# Side-chain changes in a nanobody against a Saprolegniaceae MIT domain-containing protein

Target, an MIT domain-containing protein from Saprolegniaceae: MNYGEAMTLVETAVAAEERGQYERAAQEYFMAASALQSAVQSESSPKIQQLLVVKAQQVEQWATNLFAWLAEGQPGAPPLRM

Starting nanobody, numbered sequentially along the chain: QVQLVESVGGLVQPGDSLRLSCAASGPGLSIKGMAWFRQVPGKEREFVSHINSDGSTKYADSVEGRFTISRDSAKRTVYLQMNTLAPEDTAAYYCAAAPVPLKGEPREVLYFSWGQGTLVTVSS

A model of the two together, with the target as the first chain:
């Protein structure tokens, strides 16, 4: 999966989250983060590789925050994307 | 993509033991828990056991005392030691991975990756 396809997954996850579909969003964010990490292996530019790693870590953190909130029984408001 | 591969299951006699393993592979993986579920054909998948990265465990009542879950973080592998097997333990066993620790009920939606399943048959 290339960068563009991975970012389409991110956009899908954002849309699901905005609709309150938090279980779907968590799964899709994690899939997108995995896809971004895989895209590093097909990238030849070291600068672009680094941008992909940073983006993958950010998206993985969004997924992890949602999973943690879900695992705790959804206490209070959903976590913010930061 | 993260891939989970279970060991080959088996055909055993009541009272026998069997050990399953499940290895995780793939890039960028954050695994904070791993679990086993099982499914008898035509029935819902049911929770068996879970282990968190801190070593804490949870068991279904039906297997507690007979089954032991353990992990080898260096190999990203989870194990299920199944002792005193009975015909009711016959099922397909699925490995699963979670990105955060299990703190409450083991809901399937909390697991982001699943193995293909391995059949354990306990003959009577």
């Amino acid at each position: 999966m290339n960068y563009g396809e991975a970012m389409t997954l991110v956009e899908t996850a954002v849309a699901a989250e905005e609709r309150g579909q938090y279980e779907r969003a968590a799964q899709e964010y994690f899939m997108a983060a995995s896809a971004l990490q895989s895209a590093v292996q097909s990238e030849s530019s070291p600068k672009i590789q680094q941008l992909l790693v940073v983006k993958a870590q950010q998206v993985e953190q969004w997924a992890t925050n949602l999973f943690a909130w879900l695992a705790e029984g959804q206490p209070g408001a959903p976590p913010l994307r930061m | 993509q993260v891939q989970l591969v279970e060991s080959v299951g088996g055909l055993v006699q009541p009272g026998d033991s069997l050990r399953l393993s499940c290895a995780a592979s793939g890039p960028g993986l954050s695994i904070k828990g791993m679990a086993w579920f099982r499914q008898v054909p035509g029935k819902e998948r049911e929770f068996v056991s879970h282990i968190n990265s801190d070593g804490s465990t949870k068991y279904a009542d039906s297997v507690e005392g007979r089954f032991t879950i353990s992990r080898d973080s260096a190999k990203r592998t989870v194990y299920l030691q199944m002792n005193t097997l009975a015909p009711e333990d016959t099922a397909a066993y699925y490995c699963a991975a979670a990105p955060v620790p299990l703190k409450g009920e083991p809901r399937e939606v909390l697991y982001f990756s699943w193995g293909q399943g391995t059949l354990v048959t306990v003959s009577s």

All structures and binding effects described here come from computation, and none has been measured.

## The CDR3 loop and CDR1

Trial 1 changes binder Leu110 to Glu and Tyr111 to Arg, both in CDR3. Predicted affinity is greatly reduced. In the starting design, Leu110 rests against target Leu70 and Ala71, and the Tyr111 backbone hydrogen-bonds to target Gln27. The variant cannot be placed reliably. A charge probably suits that nonpolar patch poorly, although the two changes are not separated.

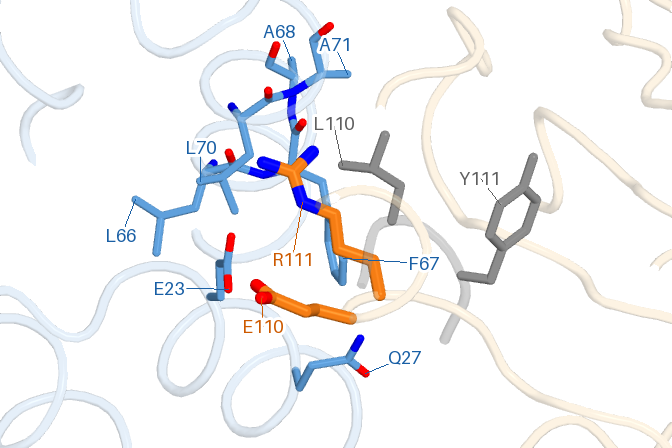
Leu110 to Glu and Tyr111 to Arg, overlaid on the earlier pose near target Gln27, Leu70 and Ala71, with old side chains gray, new ones orange and target residues blue. In every panel, a dashed line is a polar contact in that particular model; the description keeps to bonds found in a majority of the models.

In trial 2, the variant with Leu29 to Met and Val109 to Ala is predicted to be a stronger binder than the starting design. Leu29, in CDR1, has no lasting contact, whereas the longer, flexible Met reaches target Phe30 and Glu60. Ala109, like Val, lies against target Glu23 and hydrogen-bonds through its backbone to target Gln27. Binder Pro99 loses contact with target Phe30. The Met contacts may explain the gain, but neither change is tested alone. Both are carried forward.

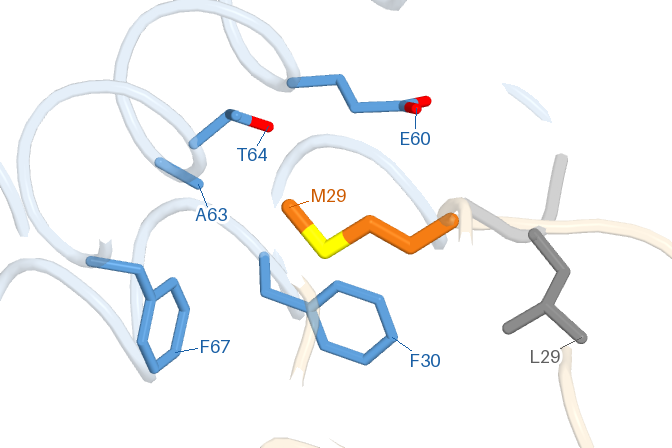
Leu29 to Met near target Phe30 and Glu60.

Trial 3 builds Pro99 to Ala and Arg107 to Asn into the best design so far, giving a much weaker predicted binder. Before the changes, Pro99 sits against target Phe67 and Arg107 forms a salt bridge with target Glu23. The variant has no dependable binding geometry, and losing either the proline ring or the charge pair could be responsible.

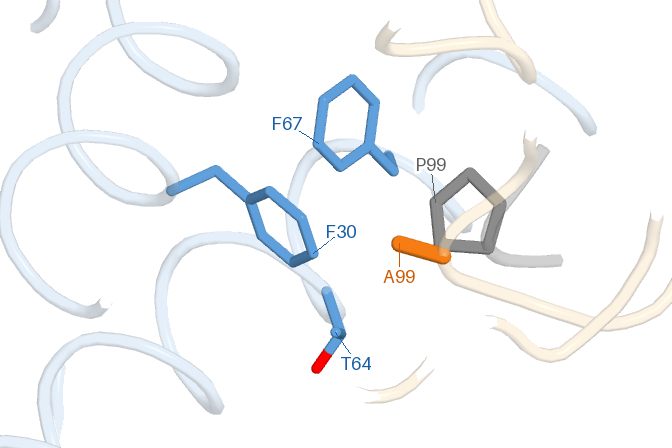
Pro99 to Ala near target Phe30, Thr64 and Phe67.

Trial 4 assesses Tyr111 to Phe, and computed binding is weaker than that of the best design so far. The change removes only a hydroxyl, and the backbone hydrogen bond to target Gln27 persists, so the contacts do not explain the loss.

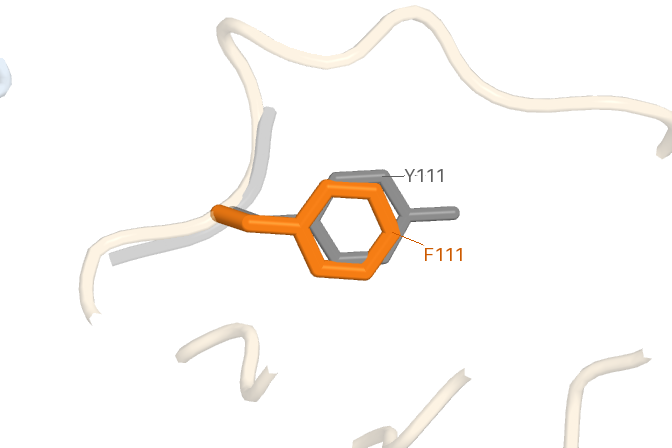
Tyr111 to Phe, with no target residue close enough to draw.

In trial 5, Val100 to Pro with Leu110 to Phe is expected to leave the nanobody much less able to bind. Val100 ordinarily covers target Phe67 and Ala68, beside Leu110 on target Leu70 and Ala71. The variant's placement is uncertain. Proline may distort the loop, or the aromatic ring may fit poorly against the target helix.

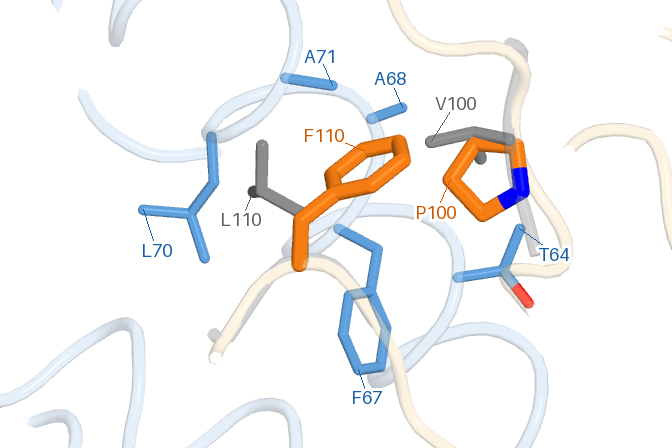
Val100 to Pro and Leu110 to Phe, overlaid on the earlier pose near target Phe67, Ala68, Leu70 and Ala71.

## The CDR2 and CDR1 loops

Trial 6 changes Lys58 to Asn in CDR2, and predicted affinity is improved. Neither residue makes a sustained contact with the target. Elsewhere, the backbone of binder Gln1 gains a hydrogen bond to target Ser34, and Pro99 regains target Phe30. Any benefit from replacing this positively charged side chain therefore appears indirect. Asn58 is kept.

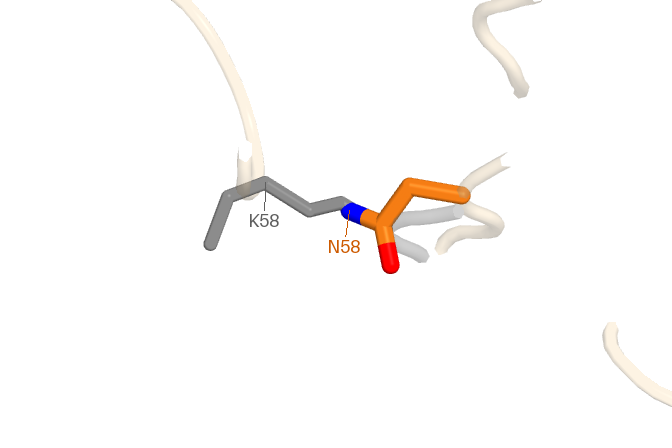
Lys58 to Asn, with no target residue near enough to show.

In trial 7, the Gly28 to Asn variant is modelled as a stronger binder than the best design so far. This CDR1 position has no stable target contact before or after, and the bond from binder Gln1 to target Ser34 disappears. The contacts leave the gain unexplained, though replacing glycine might restrain the loop. Asn28 is carried forward.

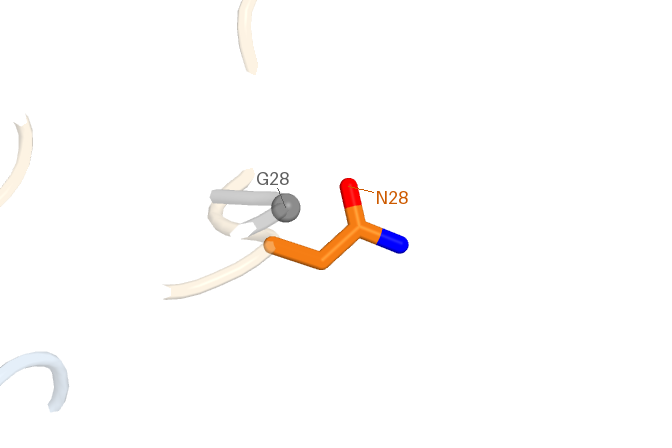
Gly28 to Asn, with no target residue within drawing range.

## CDR3 along the target helices

Trial 8 introduces Phe112 to Val into the best design so far, and the resulting binder is predicted to be neither stronger nor weaker. Val keeps the contact with target Phe30 and adds target Phe67, while binder Gln1 again bonds to target Ser34. A smaller nonpolar side chain seems sufficient here, but Phe112 is retained.

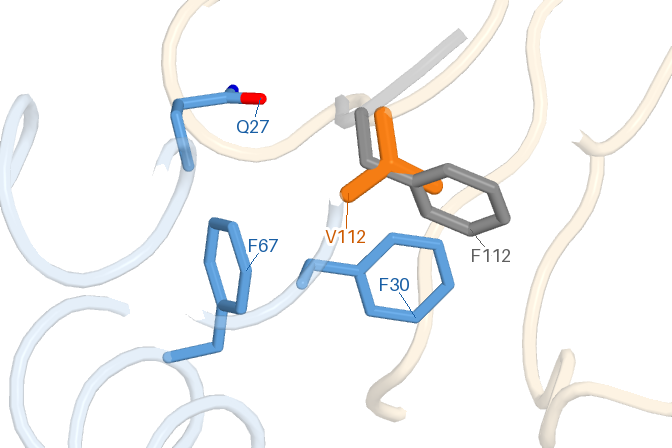
Phe112 to Val near target Gln27, Phe30 and Phe67.

Trial 9 examines Arg107 to Val with Leu110 to Gly, and modelled binding is far weaker than that of the best design so far. Position 107 trades its salt bridge with target Glu23 for contacts with target Ala71 and Gly73, including a hydrogen bond between its backbone and that of Ala71. Gly110 only grazes the patch that Leu covered.

The effects spread: CDR3 gains other contacts, but binder Met29 leaves target Ala33 and Glu60, and binder Ser30 loses its backbone bond to that glutamate. The nanobody appears to shift, with the new contacts failing to compensate.

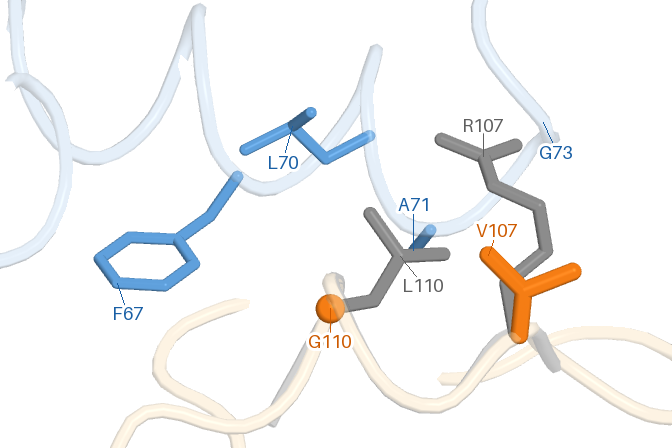
Arg107 to Val and Leu110 to Gly near target Leu70, Ala71 and Gly73, with the old binder overlaid on the new pose.

In trial 10, Arg107 to Tyr is expected to leave the nanobody about as able to bind as before. The salt bridge gives way to a hydrogen bond with target Glu23, and the ring lies against target Glu23 and Leu70. Together these seem to stand in for the charge pair. Arg107 stays.

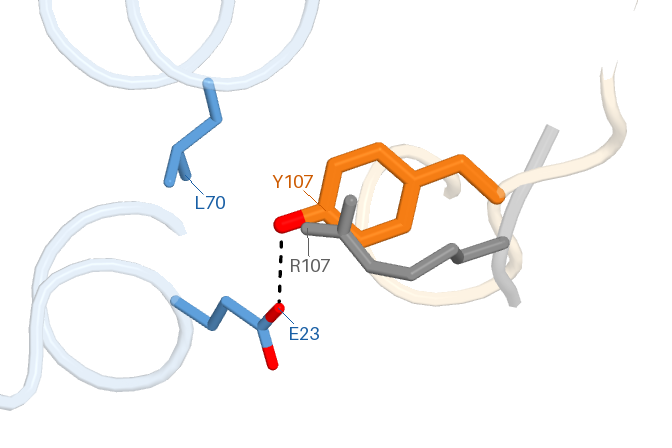
Arg107 to Tyr near target Glu23 and Leu70.

Trial 11 changes Leu110 to Val, and computed affinity is sharply reduced. The shorter side chain still meets target Ala71 but no longer reaches target Leu70. Binder Ala109 also loses its backbone bond to target Gln27, although Phe112 gains contact with target Phe67. Nonpolar character alone is apparently insufficient at position 110.

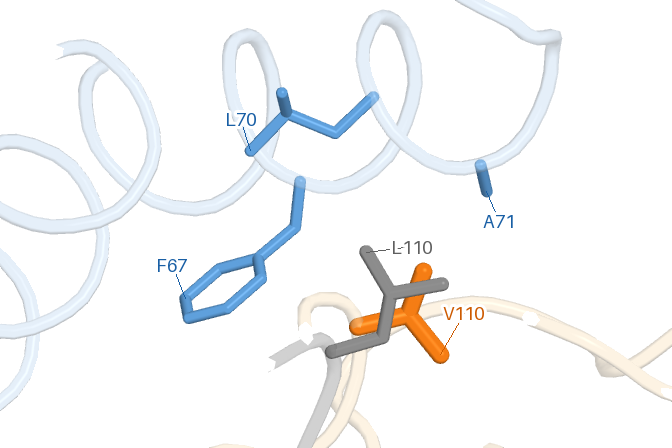
Leu110 to Val near target Phe67, Leu70 and Ala71.

In trial 12, the variant with Pro101 to Ile and Leu110 to Glu is a far weaker predicted binder than the best design so far. Ile101 loses the glancing contact that Pro has with target Ala71. Glu110 keeps target Ala71 but gives up target Leu70. A carboxylate on this nonpolar surface is a plausible cost, though Ile101 may contribute.

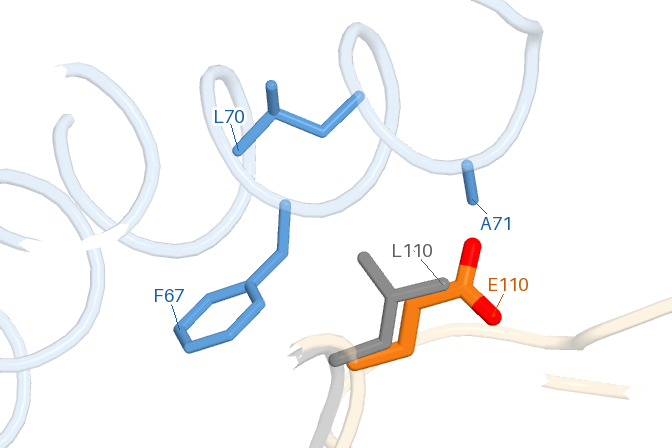
Leu110 to Glu near target Phe67, Leu70 and Ala71.

Trial 13 builds Arg107 to Ser and Ala109 to Arg into the best design so far, yielding a weaker predicted binder. Ser107 has no lasting target contact. Arg109 takes over the salt bridge with target Glu23 and preserves the backbone bond to target Gln27. The relocated charge pair does not seem to replace the original arrangement fully.

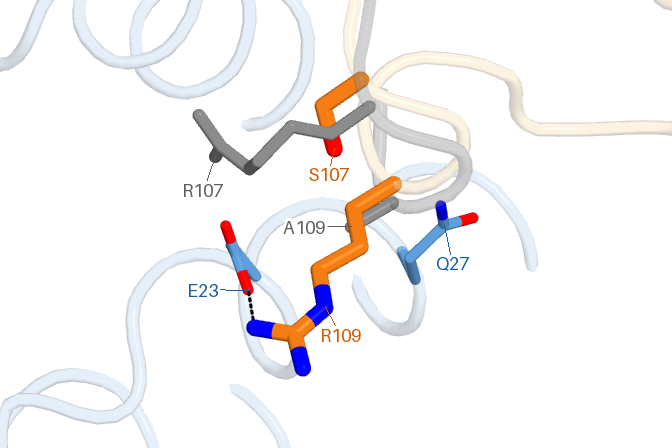
Ala109 to Arg and Arg107 to Ser near target Glu23 and Gln27.

Trial 14 assesses Val100 to Thr with Leu110 to Val, and predicted binding falls far below that of the best design so far. Thr, similar in shape to Val, still contacts target Phe67 and Ala68. Position 110 again loses target Leu70, and Ala109 its bond to target Gln27. Because Val110 alone produces a large loss, the effect of Thr100 cannot be judged.

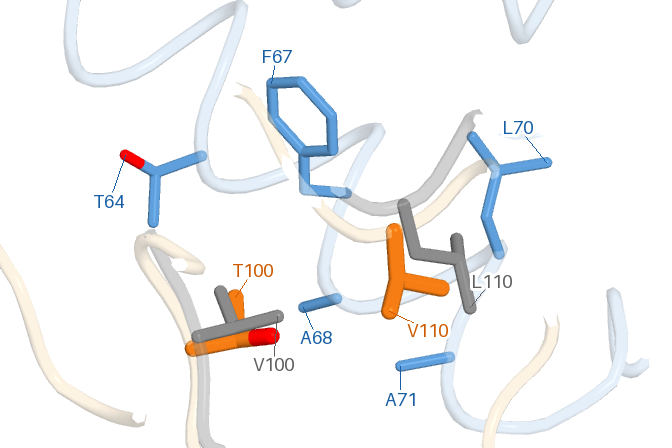
Val100 to Thr and Leu110 to Val near target Phe67, Ala68, Leu70 and Ala71.

In trial 15, Pro99 to Val with Leu110 to Tyr is predicted to leave the nanobody far less able to bind. Pro99 normally lies against target Phe30 and Phe67, and Leu110 against target Leu70 and Ala71. No reliable complex emerges for the variant. A less rigid loop or the bulk of tyrosine could account for this.

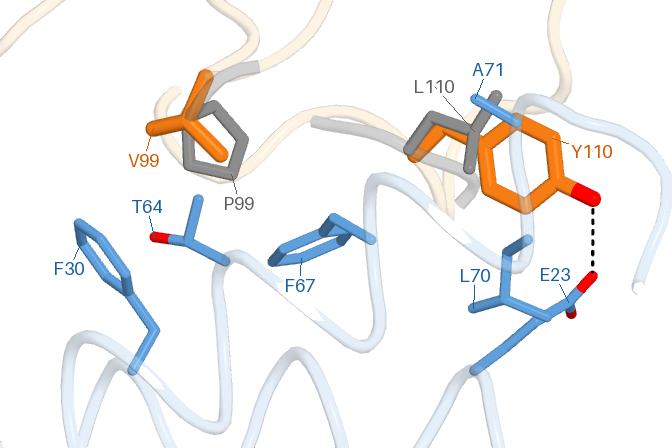
Leu110 to Tyr and Pro99 to Val near target Phe30, Phe67, Leu70 and Ala71.

Trial 16 changes Leu110 to Phe alone, and modelled affinity is greatly reduced. Phe contacts target Leu70 and Ala71 just as Leu does, so the contacts offer no explanation. Taken with the Val result, this suggests that the site is sensitive to side-chain size and shape.

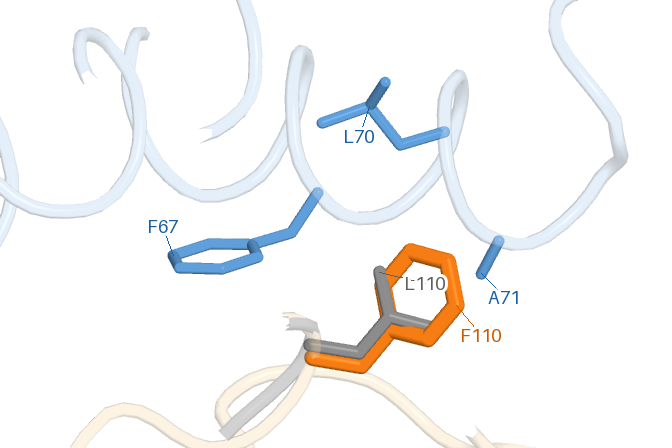
Leu110 to Phe near target Phe67, Leu70 and Ala71.

## The CDR1 side of the interface

In trial 17, the Pro27 to Thr variant is computed to be a weaker binder than the best design so far. Pro27 brushes target Ser34, Gln37 and Ser38, whereas Thr makes no sustained contact. Binder Gln1 regains its bond to target Ser34 without offsetting the loss. Proline may help by holding CDR1 in shape.

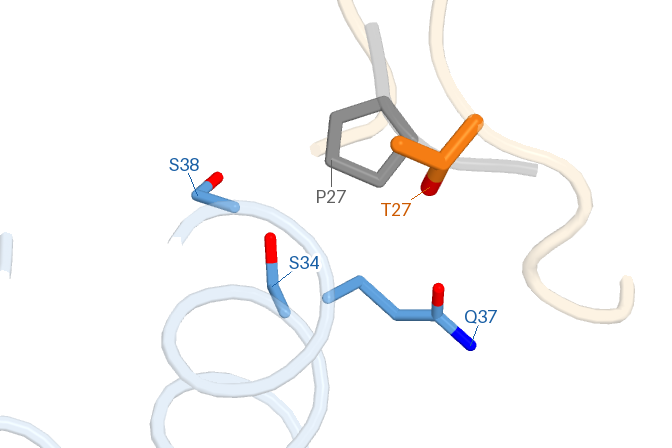
Pro27 to Thr near target Ser34, Gln37 and Ser38.

Trial 18 introduces binder Ser30 to Phe into the best design so far, giving a much weaker predicted binder. The Ser30 backbone hydrogen-bonds to target Glu60, while the variant cannot be positioned with confidence. A large ring may prevent the close approach that this bond requires.

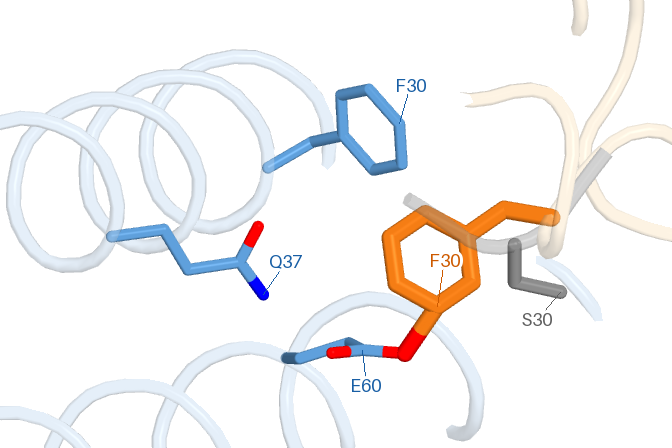
Binder Ser30 to Phe near target Phe30, Gln37 and Glu60.

## The whole interface

The best design overall comes from trial 7 and carries Gly28 to Asn, Leu29 to Met, Lys58 to Asn and Val109 to Ala. It is predicted to bind far better than the starting nanobody, and its interface is modelled with confidence.

Its sequence is: QVQLVESVGGLVQPGDSLRLSCAASGPNMSIKGMAWFRQVPGKEREFVSHINSDGSTNYADSVEGRFTISRDSAKRTVYLQMNTLAPEDTAAYYCAAAPVPLKGEPREALYFSWGQGTLVTVSS

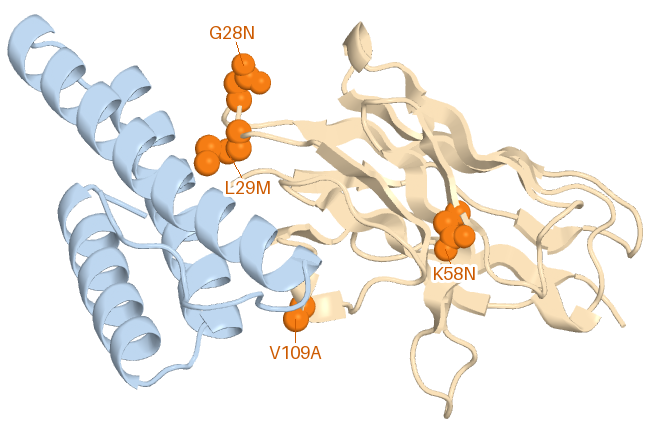
The final complex, with the target pale blue, the binder pale orange and side chains that differ from the start as orange spheres.

The predictions favor a binder that covers the target's nonpolar helical surface with closely fitting CDR3 side chains. Pro99 lies on target Phe30 and Phe67, Val100 on target Phe67 and Ala68, and Phe112, for which Val serves about equally, on target Phe30. The clearest preference is for Leu110 against target Leu70 and Ala71. Val or Phe alone sharply lowers predicted binding, as does every combination containing Glu, Gly or Tyr there. Pro99 and Val100 are changed only alongside other residues, so their individual requirements are less certain.

Polar contacts border this surface. Target Glu23 is best met from binder position 107, by Arg or Tyr, and target Gln27 bonds to the backbones of Ala109 and Tyr111. In CDR1, the favored design lays Met29 across target Phe30, Ala33, Ser34, Gln37 and Glu60, with the small binder Ser30 bonding to that glutamate through its backbone. Asn at binder positions 28 and 58 is favored without steady target contact.

The predictions argue against the tested replacements of Leu110, an aromatic ring at binder position 30, moving the arginine from 107 to 109, exchanging Pro27 for Thr, and removing the hydroxyl of Tyr111.